Client: The target is the tail assembly chaperone from Candidatus Desulfatibia profunda.

Target sequence: MDIETISELIAEGALFDSRGFSIVKVTKDGISQSKKLPIKSTGVAEFQEKLSGKAPKPPRTFERIKKDSDEGRKMGLKHDQMMTVFDVTDDEYVNALEKHTQEFLWQIAIFALDLKWKKADGNEAKTFDEKKEVLKSNGITGHHIDKIYNDVILLTQFAEDRQDFLSKNS

Starting binder sequence: SADVKFSLVVNKFIAEKLSASYKSIAEKLEVLPEAREVFQQAAKDAGLPEEKAKRVIEVLLPAFKPELMMVN

Backbone model:
């Protein structure tokens, strides 16, 4: 058995095909198996940008900053001034941002996994939560998601490097 | 208030340091240790309760990792 291929990204396909495999070692019911999971880089950069754009934003407030306050003196204010302040201490914002960051890797990995998503009952898994449960029920955990995410990013960089090489060798 | 004082420093840091054009992932990674120090000092100066400051800072810093994983 060739152990060297277990942790490697395998890029396959035609010259312009941004597909590959992520190899993860899964333990289920005490049995350890290597799984070769198909991944893609197509659309990943756009999806990541869209997902980042859904990041929670801090609430906007308007505060009068006095010129004689510590803040006003540090800013060199000549007059009291109304300023926009984005409250990064707001509990609802902080909680929402934490959740967004924690799920970010799962969302990218699930988007890039090129699987036929079937639930245990045989029906198609369609939502993020359903697909996450399909992965968990098959022994995929956070460290596998970290591996898959990193392989997807490398595949994306590999595809871009190949495209850059082709465009510059004209 | 303490929330306003702290948020003003963080807002300014983001506007000046994290919104600046960075040429490489390495330059973005150099900002993270500076951000931690700046935010910790801002929380002390503002009088933000230590437990709240720790939570807010620990949530804010990792939010930049998605940008570090994209090739630009």
């Amino acid at each position: 058995m060739d152990i060297e291929t277990i942790s490697e990204l395998i890029a396959e396909g035609a010259l312009f095909d941004s597909r590959g495999f992520s190899i993860v070692k899964v333990t289920k019911d005490g049995i350890s198996q290597s799984k070769k999971l198909p991944i893609k880089s197509t659309g990943v950069a756009e999806f990541q940008e869209k997902l980042s754009g859904k990041a929670p934003k801090p609430p906007r407030t308007f505060e009068r900053i006095k010129k004689d306050s510590d803040e006003g003196r540090k800013m060199g204010l000549k007059h009291d001034q109304m300023m926009t302040v984005f409250d990064v201490t707001d509990d609802e914002y902080v909680n929402a941002l934490e959740k967004h960051t924690q799920e970010f890797l799962w969302q990218i990995a699930i988007f890039a996994l090129d699987l036929k998503w079937k639930k245990a009952d045989g029906n198609e898994a369609k939502t993020f939560d359903e697909k996450k449960e399909v992965l968990k029920s098959n022994g995929i955990t956070g460290h596998h998601i970290d591996k898959i995410y990193n392989d997807v990013i490398l595949l994306t960089q590999f595809a871009e490097d190949r495209q850059d090489f082709l465009s510059k060798n004209s | 208030s303490a929330d306003v004082k702290f948020s003003l420093v963080v807002n300014k840091f983001i506007a000046e340091k994290l919104s600046a054009s960075y040429k490489s992932i390495a330059e973005k990674l150099e900002v993270l240790p500076e951000a931690r120090e700046v935010f910790q000092q801002a929380a002390k100066d503002a009088g933000l309760p230590e437990e709240k400051a720790k939570r807010v800072i620990e949530v804010l810093l990792p939010a930049f990792k998605p940008e570090l994983m994209m090739v630009n």

Consultant: None of these binders has been made or tested, so every structure and effect on binding is a prediction.

Client: What does A to G at position 53 of the binder do?

Consultant: It ranks better than the start and becomes the best design so far. Neither side chain holds a steady contact with the target from this spot in helix 3. Farther along, the binder's M69 now meets the target's I153, and its M70 meets S52. Glycine may let the helix settle differently, an indirect effect.

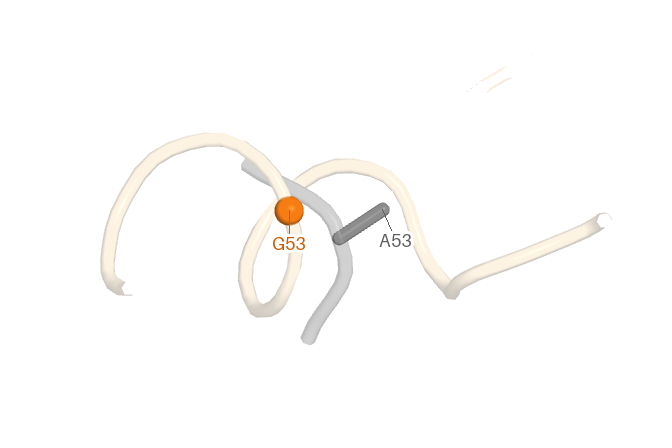
A to G at position 53, with no target residue near enough to draw; close-ups show old side chains in gray, new ones in orange and target residues in blue. Dashes in these pictures mark polar contacts in a single prediction; the description keeps to bonds found in a majority of the models.

Client: What about K to D at position 23?

Consultant: This mutant underperforms in silico and is dropped. Neither residue at this loop position engages the target steadily, yet the binder shifts, and its P66, M69 and M70 lose the target's F104, I153 and S52, respectively. No local contact explains the movement.

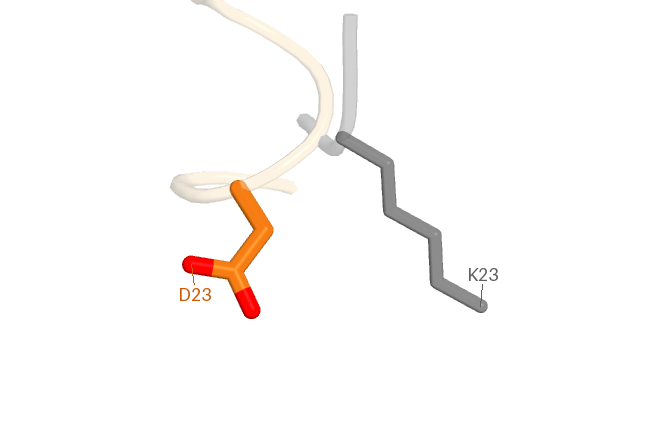
K to D at position 23, with no target residue near enough to draw.

Client: And V to W at position 56?

Consultant: It ranks far worse, so valine stays. V56, in helix 3, rests against the target's T89, whereas tryptophan leans on V88 and hydrogen-bonds to its backbone. The binder moves and makes new contacts with the target's Q48, E98 and T101, but its own V59 comes away from V94 and L97. The large ring probably pushes helix 3 off that greasy patch.

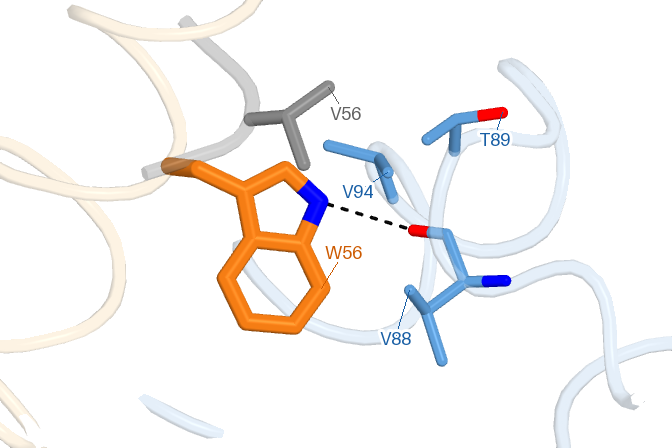
V to W at position 56, with target residues V88, T89 and V94.

Client: Suppose we combine N to I at position 11 with K to S at position 52?

Consultant: The pair is predicted to diminish binding sharply, and we keep neither. Beforehand, N11 in helix 1 lies against the target's F86 and hydrogen-bonds to its backbone, while K52 in helix 3 only grazes T89. The mutant has no reliable placement on the target, and this result alone cannot separate the edits.

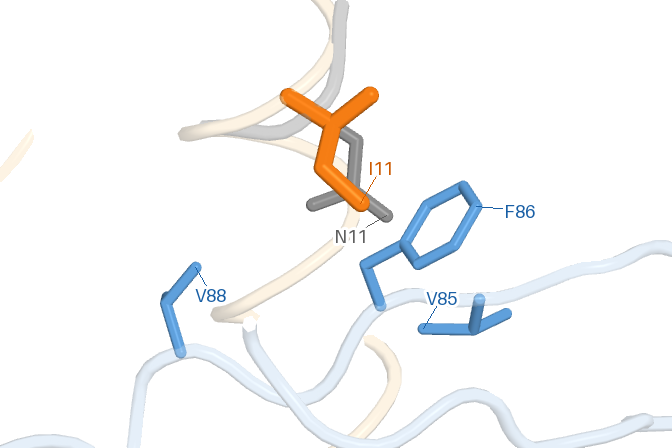
N to I at position 11, overlaid on the earlier design's pose, with target residues V85, F86 and V88.

Client: How about N to F at position 11, R to I at position 55 and M to A at position 70?

Consultant: Together they are expected to hurt badly and are set aside. In helix 3, R55 touches the target's V94, hydrogen-bonds to N95 and forms a salt bridge with E98, while M70 lies along Q48, E49 and S52. Isoleucine cannot make those polar bonds, nor can phenylalanine replace N11's bond to F86. Either loss could matter, but the mutant's position is too uncertain to tell.

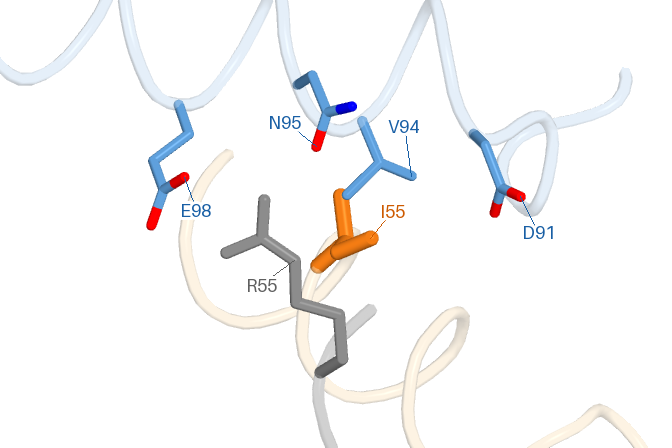
R to I at position 55, overlaid on the earlier design's pose, with target residues D91, V94, N95 and E98.

Client: What happens with P to W at position 66?

Consultant: The ranking is about the same, and proline stays for now. P66, in helix 3, touches the target's F104; tryptophan extends to T101, L105 and Y149 as well. Meanwhile, the binder loses the contacts of V56 with T89 and M69 with I153, plus the hydrogen bond from K65 to N150. The gains and losses seem to cancel.

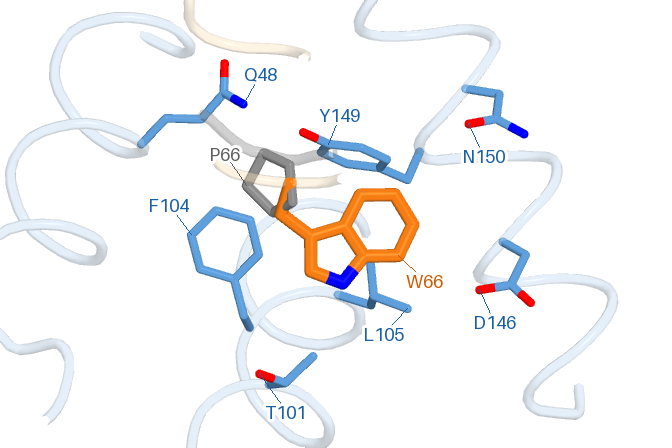
P to W at position 66, with target residues including T101, F104, L105 and Y149.

Client: Take K to R at position 52, R to H at position 55 and V to M at position 59. How does that fare?

Consultant: It underperforms by a wide margin in silico and goes no further. These helix 3 edits replace the residue grazing the target's T89, the arginine paired with E98, and the valine nestled against V94, L97 and E98. Histidine is shorter than arginine and mostly uncharged, and methionine needs more room than valine. Those are only possible causes, since no dependable complex emerges.

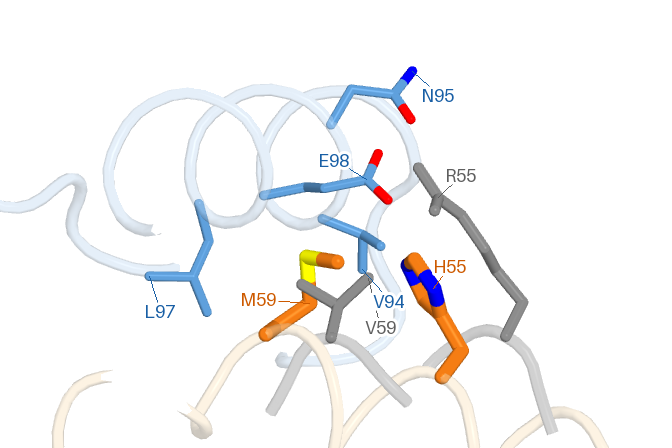
V to M at position 59 and R to H at position 55, overlaid on the earlier design's pose, with target residues V94, N95, L97 and E98.

Client: And V to D at position 4 with L to R at position 60?

Consultant: That mutant ranks far worse and is discarded. V4 in helix 1 sits against the target's E63, and L60 in helix 3 against V88. The new contacts cannot be read because the placement is uncertain. Aspartate could repel E63, and arginine brings charge to a hydrophobic spot, but neither is isolated here.

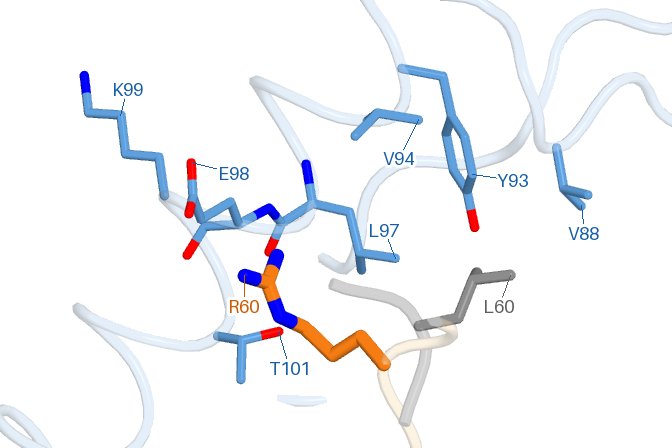
L to R at position 60, overlaid on the earlier design's pose, with target residues including V88, Y93 and L97.

Client: What does L to M at position 60 do?

Consultant: It is predicted to diminish binding, so we keep leucine. Methionine still reaches the target's V88, but the binder's V56, P66 and M69 lose T89, F104 and I153, respectively. Leucine's branched shape may seat helix 3 better than a flexible chain of similar greasiness.

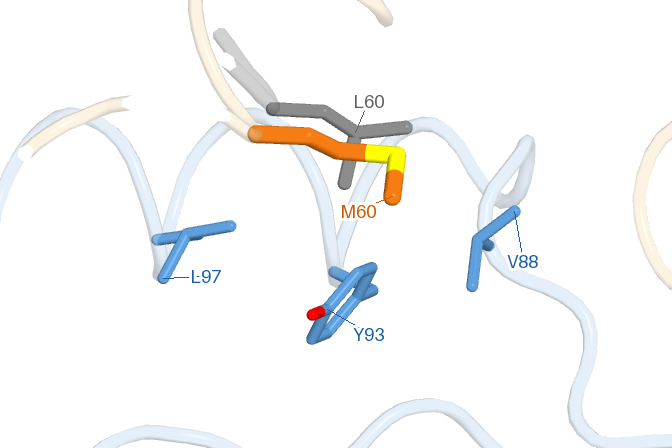
L to M at position 60, with target residues V88, Y93 and L97.

Client: How does K to M at position 28 compare?

Consultant: It performs about equally in silico and is not adopted. K28 in helix 2 only brushes the target's Q157, and methionine finds no lasting partner, so little seems at stake in this design. Elsewhere, the binder's E58 comes near the target's similarly charged E98.

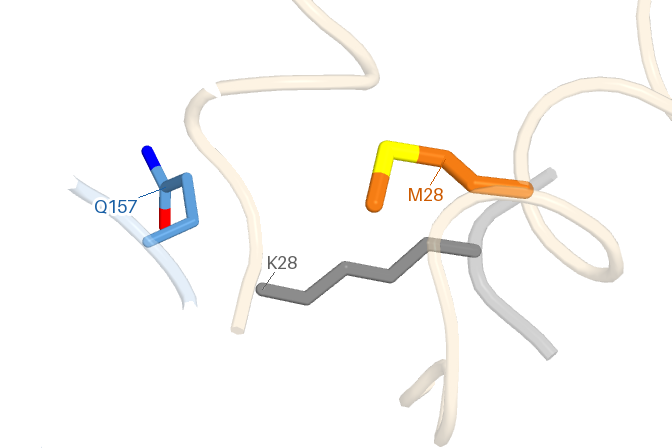
K to M at position 28, with target residue Q157.

Client: What about S to K at position 7 plus N to F at position 72?

Consultant: The combination is expected to hurt, and we leave it behind. S7 in helix 1 hydrogen-bonds to the backbone of the target's V88; lysine instead touches V85, D87 and T89, forming a salt bridge with D87. At the binder's tail, N72 skims E160, whereas phenylalanine meets P58 and F86. The binder shifts, and its K52 bonds to D91 and the T89 backbone, but its D3, F6 and L8 lose their packing against T89, V88 and V85. New salt bridges apparently do not make up for unseating helix 1, whichever edit causes that.

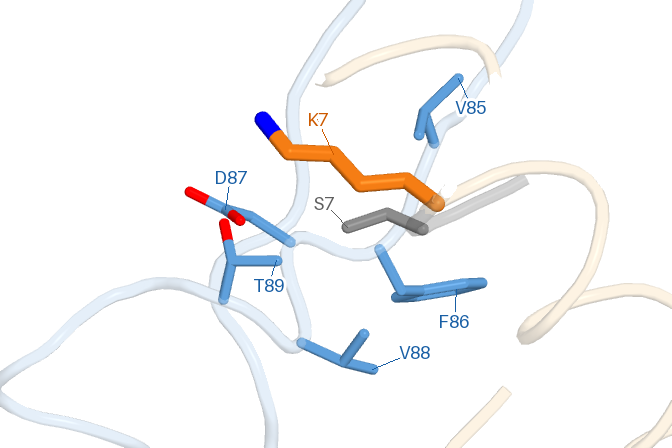
S to K at position 7, with target residues V85 through T89.

Client: And N to I at position 11 by itself?

Consultant: No real change in binding is predicted, and asparagine stays. Isoleucine gives up the hydrogen bond to the target's F86 backbone but touches F86 and V88, while the binder's V4 gains V85. Hydrophobic contact seems to substitute for the bond. The earlier paired mutant's drop therefore points to serine at position 52, alone or in combination.

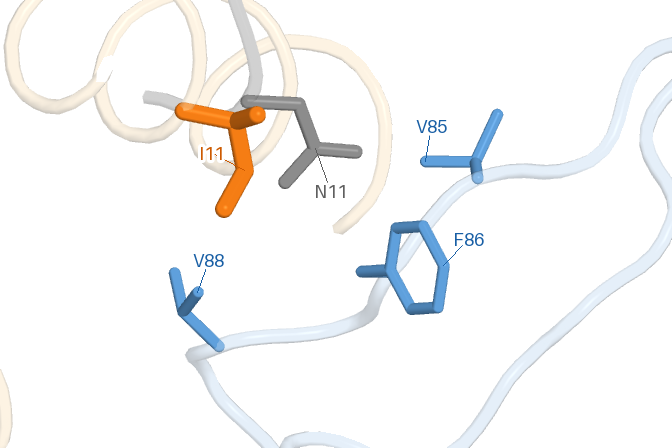
N to I at position 11, with target residues V85, F86 and V88.

Client: What comes of F to L at position 6, N to F at position 11 and L to Y at position 60?

Consultant: They rank far worse together, and none is retained. The original residues gather around one stretch of the target: F6 of helix 1 against V88 and T89, N11 against F86, and L60 against V88. Shrinking the first while enlarging the others may spoil that fit, though the mutant settles into no trustworthy arrangement that would show it.

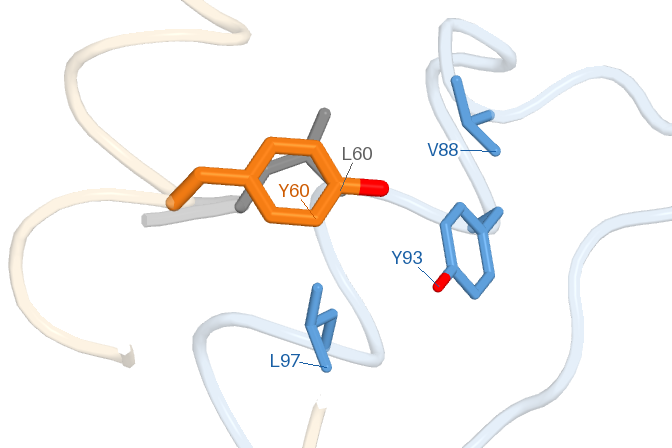
L to Y at position 60, with target residues V88, Y93 and L97.

Client: How about K to D at position 23, P to V at position 66 and M to A at position 70?

Consultant: This mutant outperforms in silico, and all three edits join the best design so far. D23 still has no steady partner. V66 keeps the contact with the target's F104, while A70 just skims S52, where methionine covered Q48, E49 and S52. The binder's E58 also approaches the target's E98. These contacts do not explain the gain, although valine may suit a helix better than proline. Since D23 ranks worse alone, its effect may depend on the other edits, or be outweighed by them.

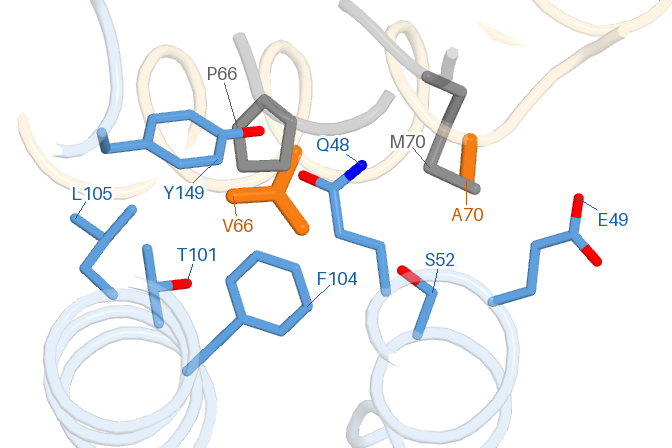
P to V at position 66 and M to A at position 70, with target residues including Q48, E49, S52 and F104.

Client: And I to K at position 14 with L to E at position 29?

Consultant: The pair is predicted to boost binding, and both carry forward. Position 14 in helix 1 has no steady target contact before or after, and position 29 in helix 2 loses a faint one with L154. However, the binder's I25 now lies against the target's F158 and D161, with a backbone hydrogen bond to D161. The charged replacements may help helix 2 settle there, though neither can be credited alone.

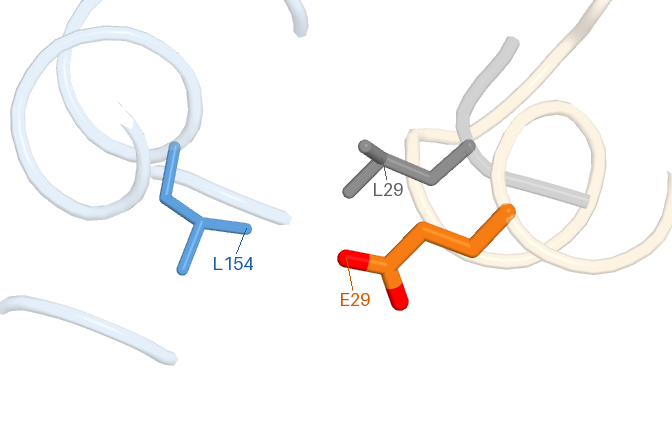
L to E at position 29, with target residue L154.

Client: What about L to Y at position 8, A to F at position 63 and K to V at position 65?

Consultant: This mutant ranks worse and is not kept. L8 in helix 1 fits against the target's I65, E71 and V85, whereas tyrosine only brushes E71, M75, M83 and V85. In helix 3, phenylalanine keeps A63's contact with L97 and adds A55 and H100, but valine trades K65's hydrogen bond to N150 for a glancing touch of Y149. The binder's V4 gains V85 and its S7 bonds to D87, while its A70 loses Q48. Looser packing at position 8 or the lost bond could be responsible.

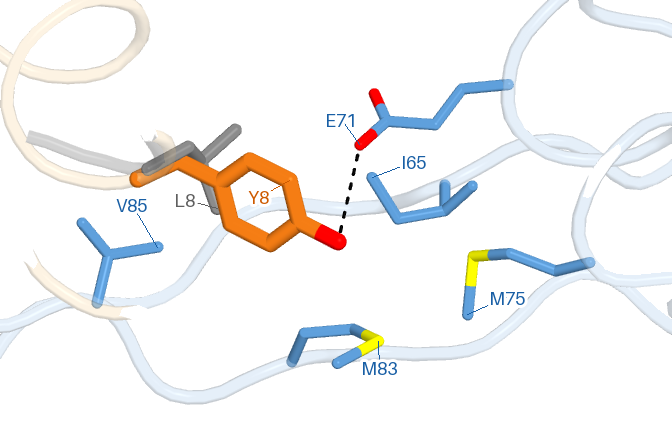
L to Y at position 8, with target residues I65, E71, M75, M83 and V85.

Client: Which design is best overall, and what does this target want?

Consultant: The best carries K14, D23, E29, G53, V66 and A70. It ranks far better than the start, with a confidently predicted interface.

Final sequence: SADVKFSLVVNKFKAEKLSASYDSIAEKEEVLPEAREVFQQAAKDAGLPEEKGKRVIEVLLPAFKVELMAVN

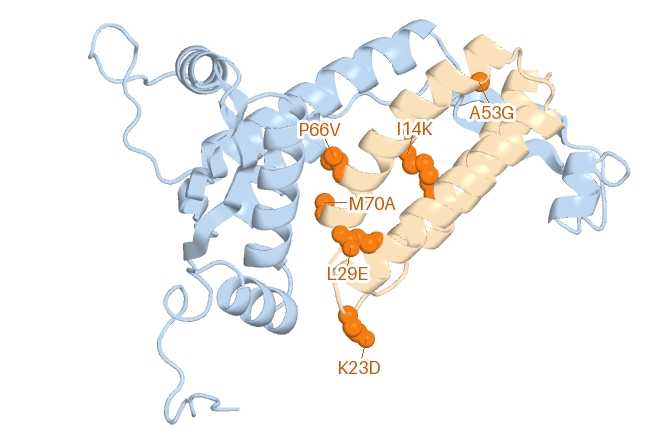
The final complex, with the target in pale blue, the binder in pale orange and side chains that differ from the start as orange spheres.

Consultant: The predictions favor a close fit around the target's V85 to T89. The binder supplies hydrophobic F6, L8, V10, V56 and L60, plus backbone-directed hydrogen bonds from S7 and N11, though isoleucine serves about equally at position 11.

Along helix 3, they favor compact hydrophobic V59 and A63 against the target's L97, V66 against F104 and M69 against I153. Positively charged R55 pairs with E98, and K65 bonds to N150. From helix 2, I25 lies against the target's I153, L154 and F158, K28 bonds to Q157, and D45 pairs with K74. Many of these preferences are inferred from contacts or grouped edits.

The predictions disfavor tryptophan at position 56, methionine at position 60, and combinations that replace R55 or rework the residues around the target's V88. Extra bulk at position 66 brings no net gain. The favored edits mostly lie outside the main contacts, and appear to work by letting the helices settle against the target.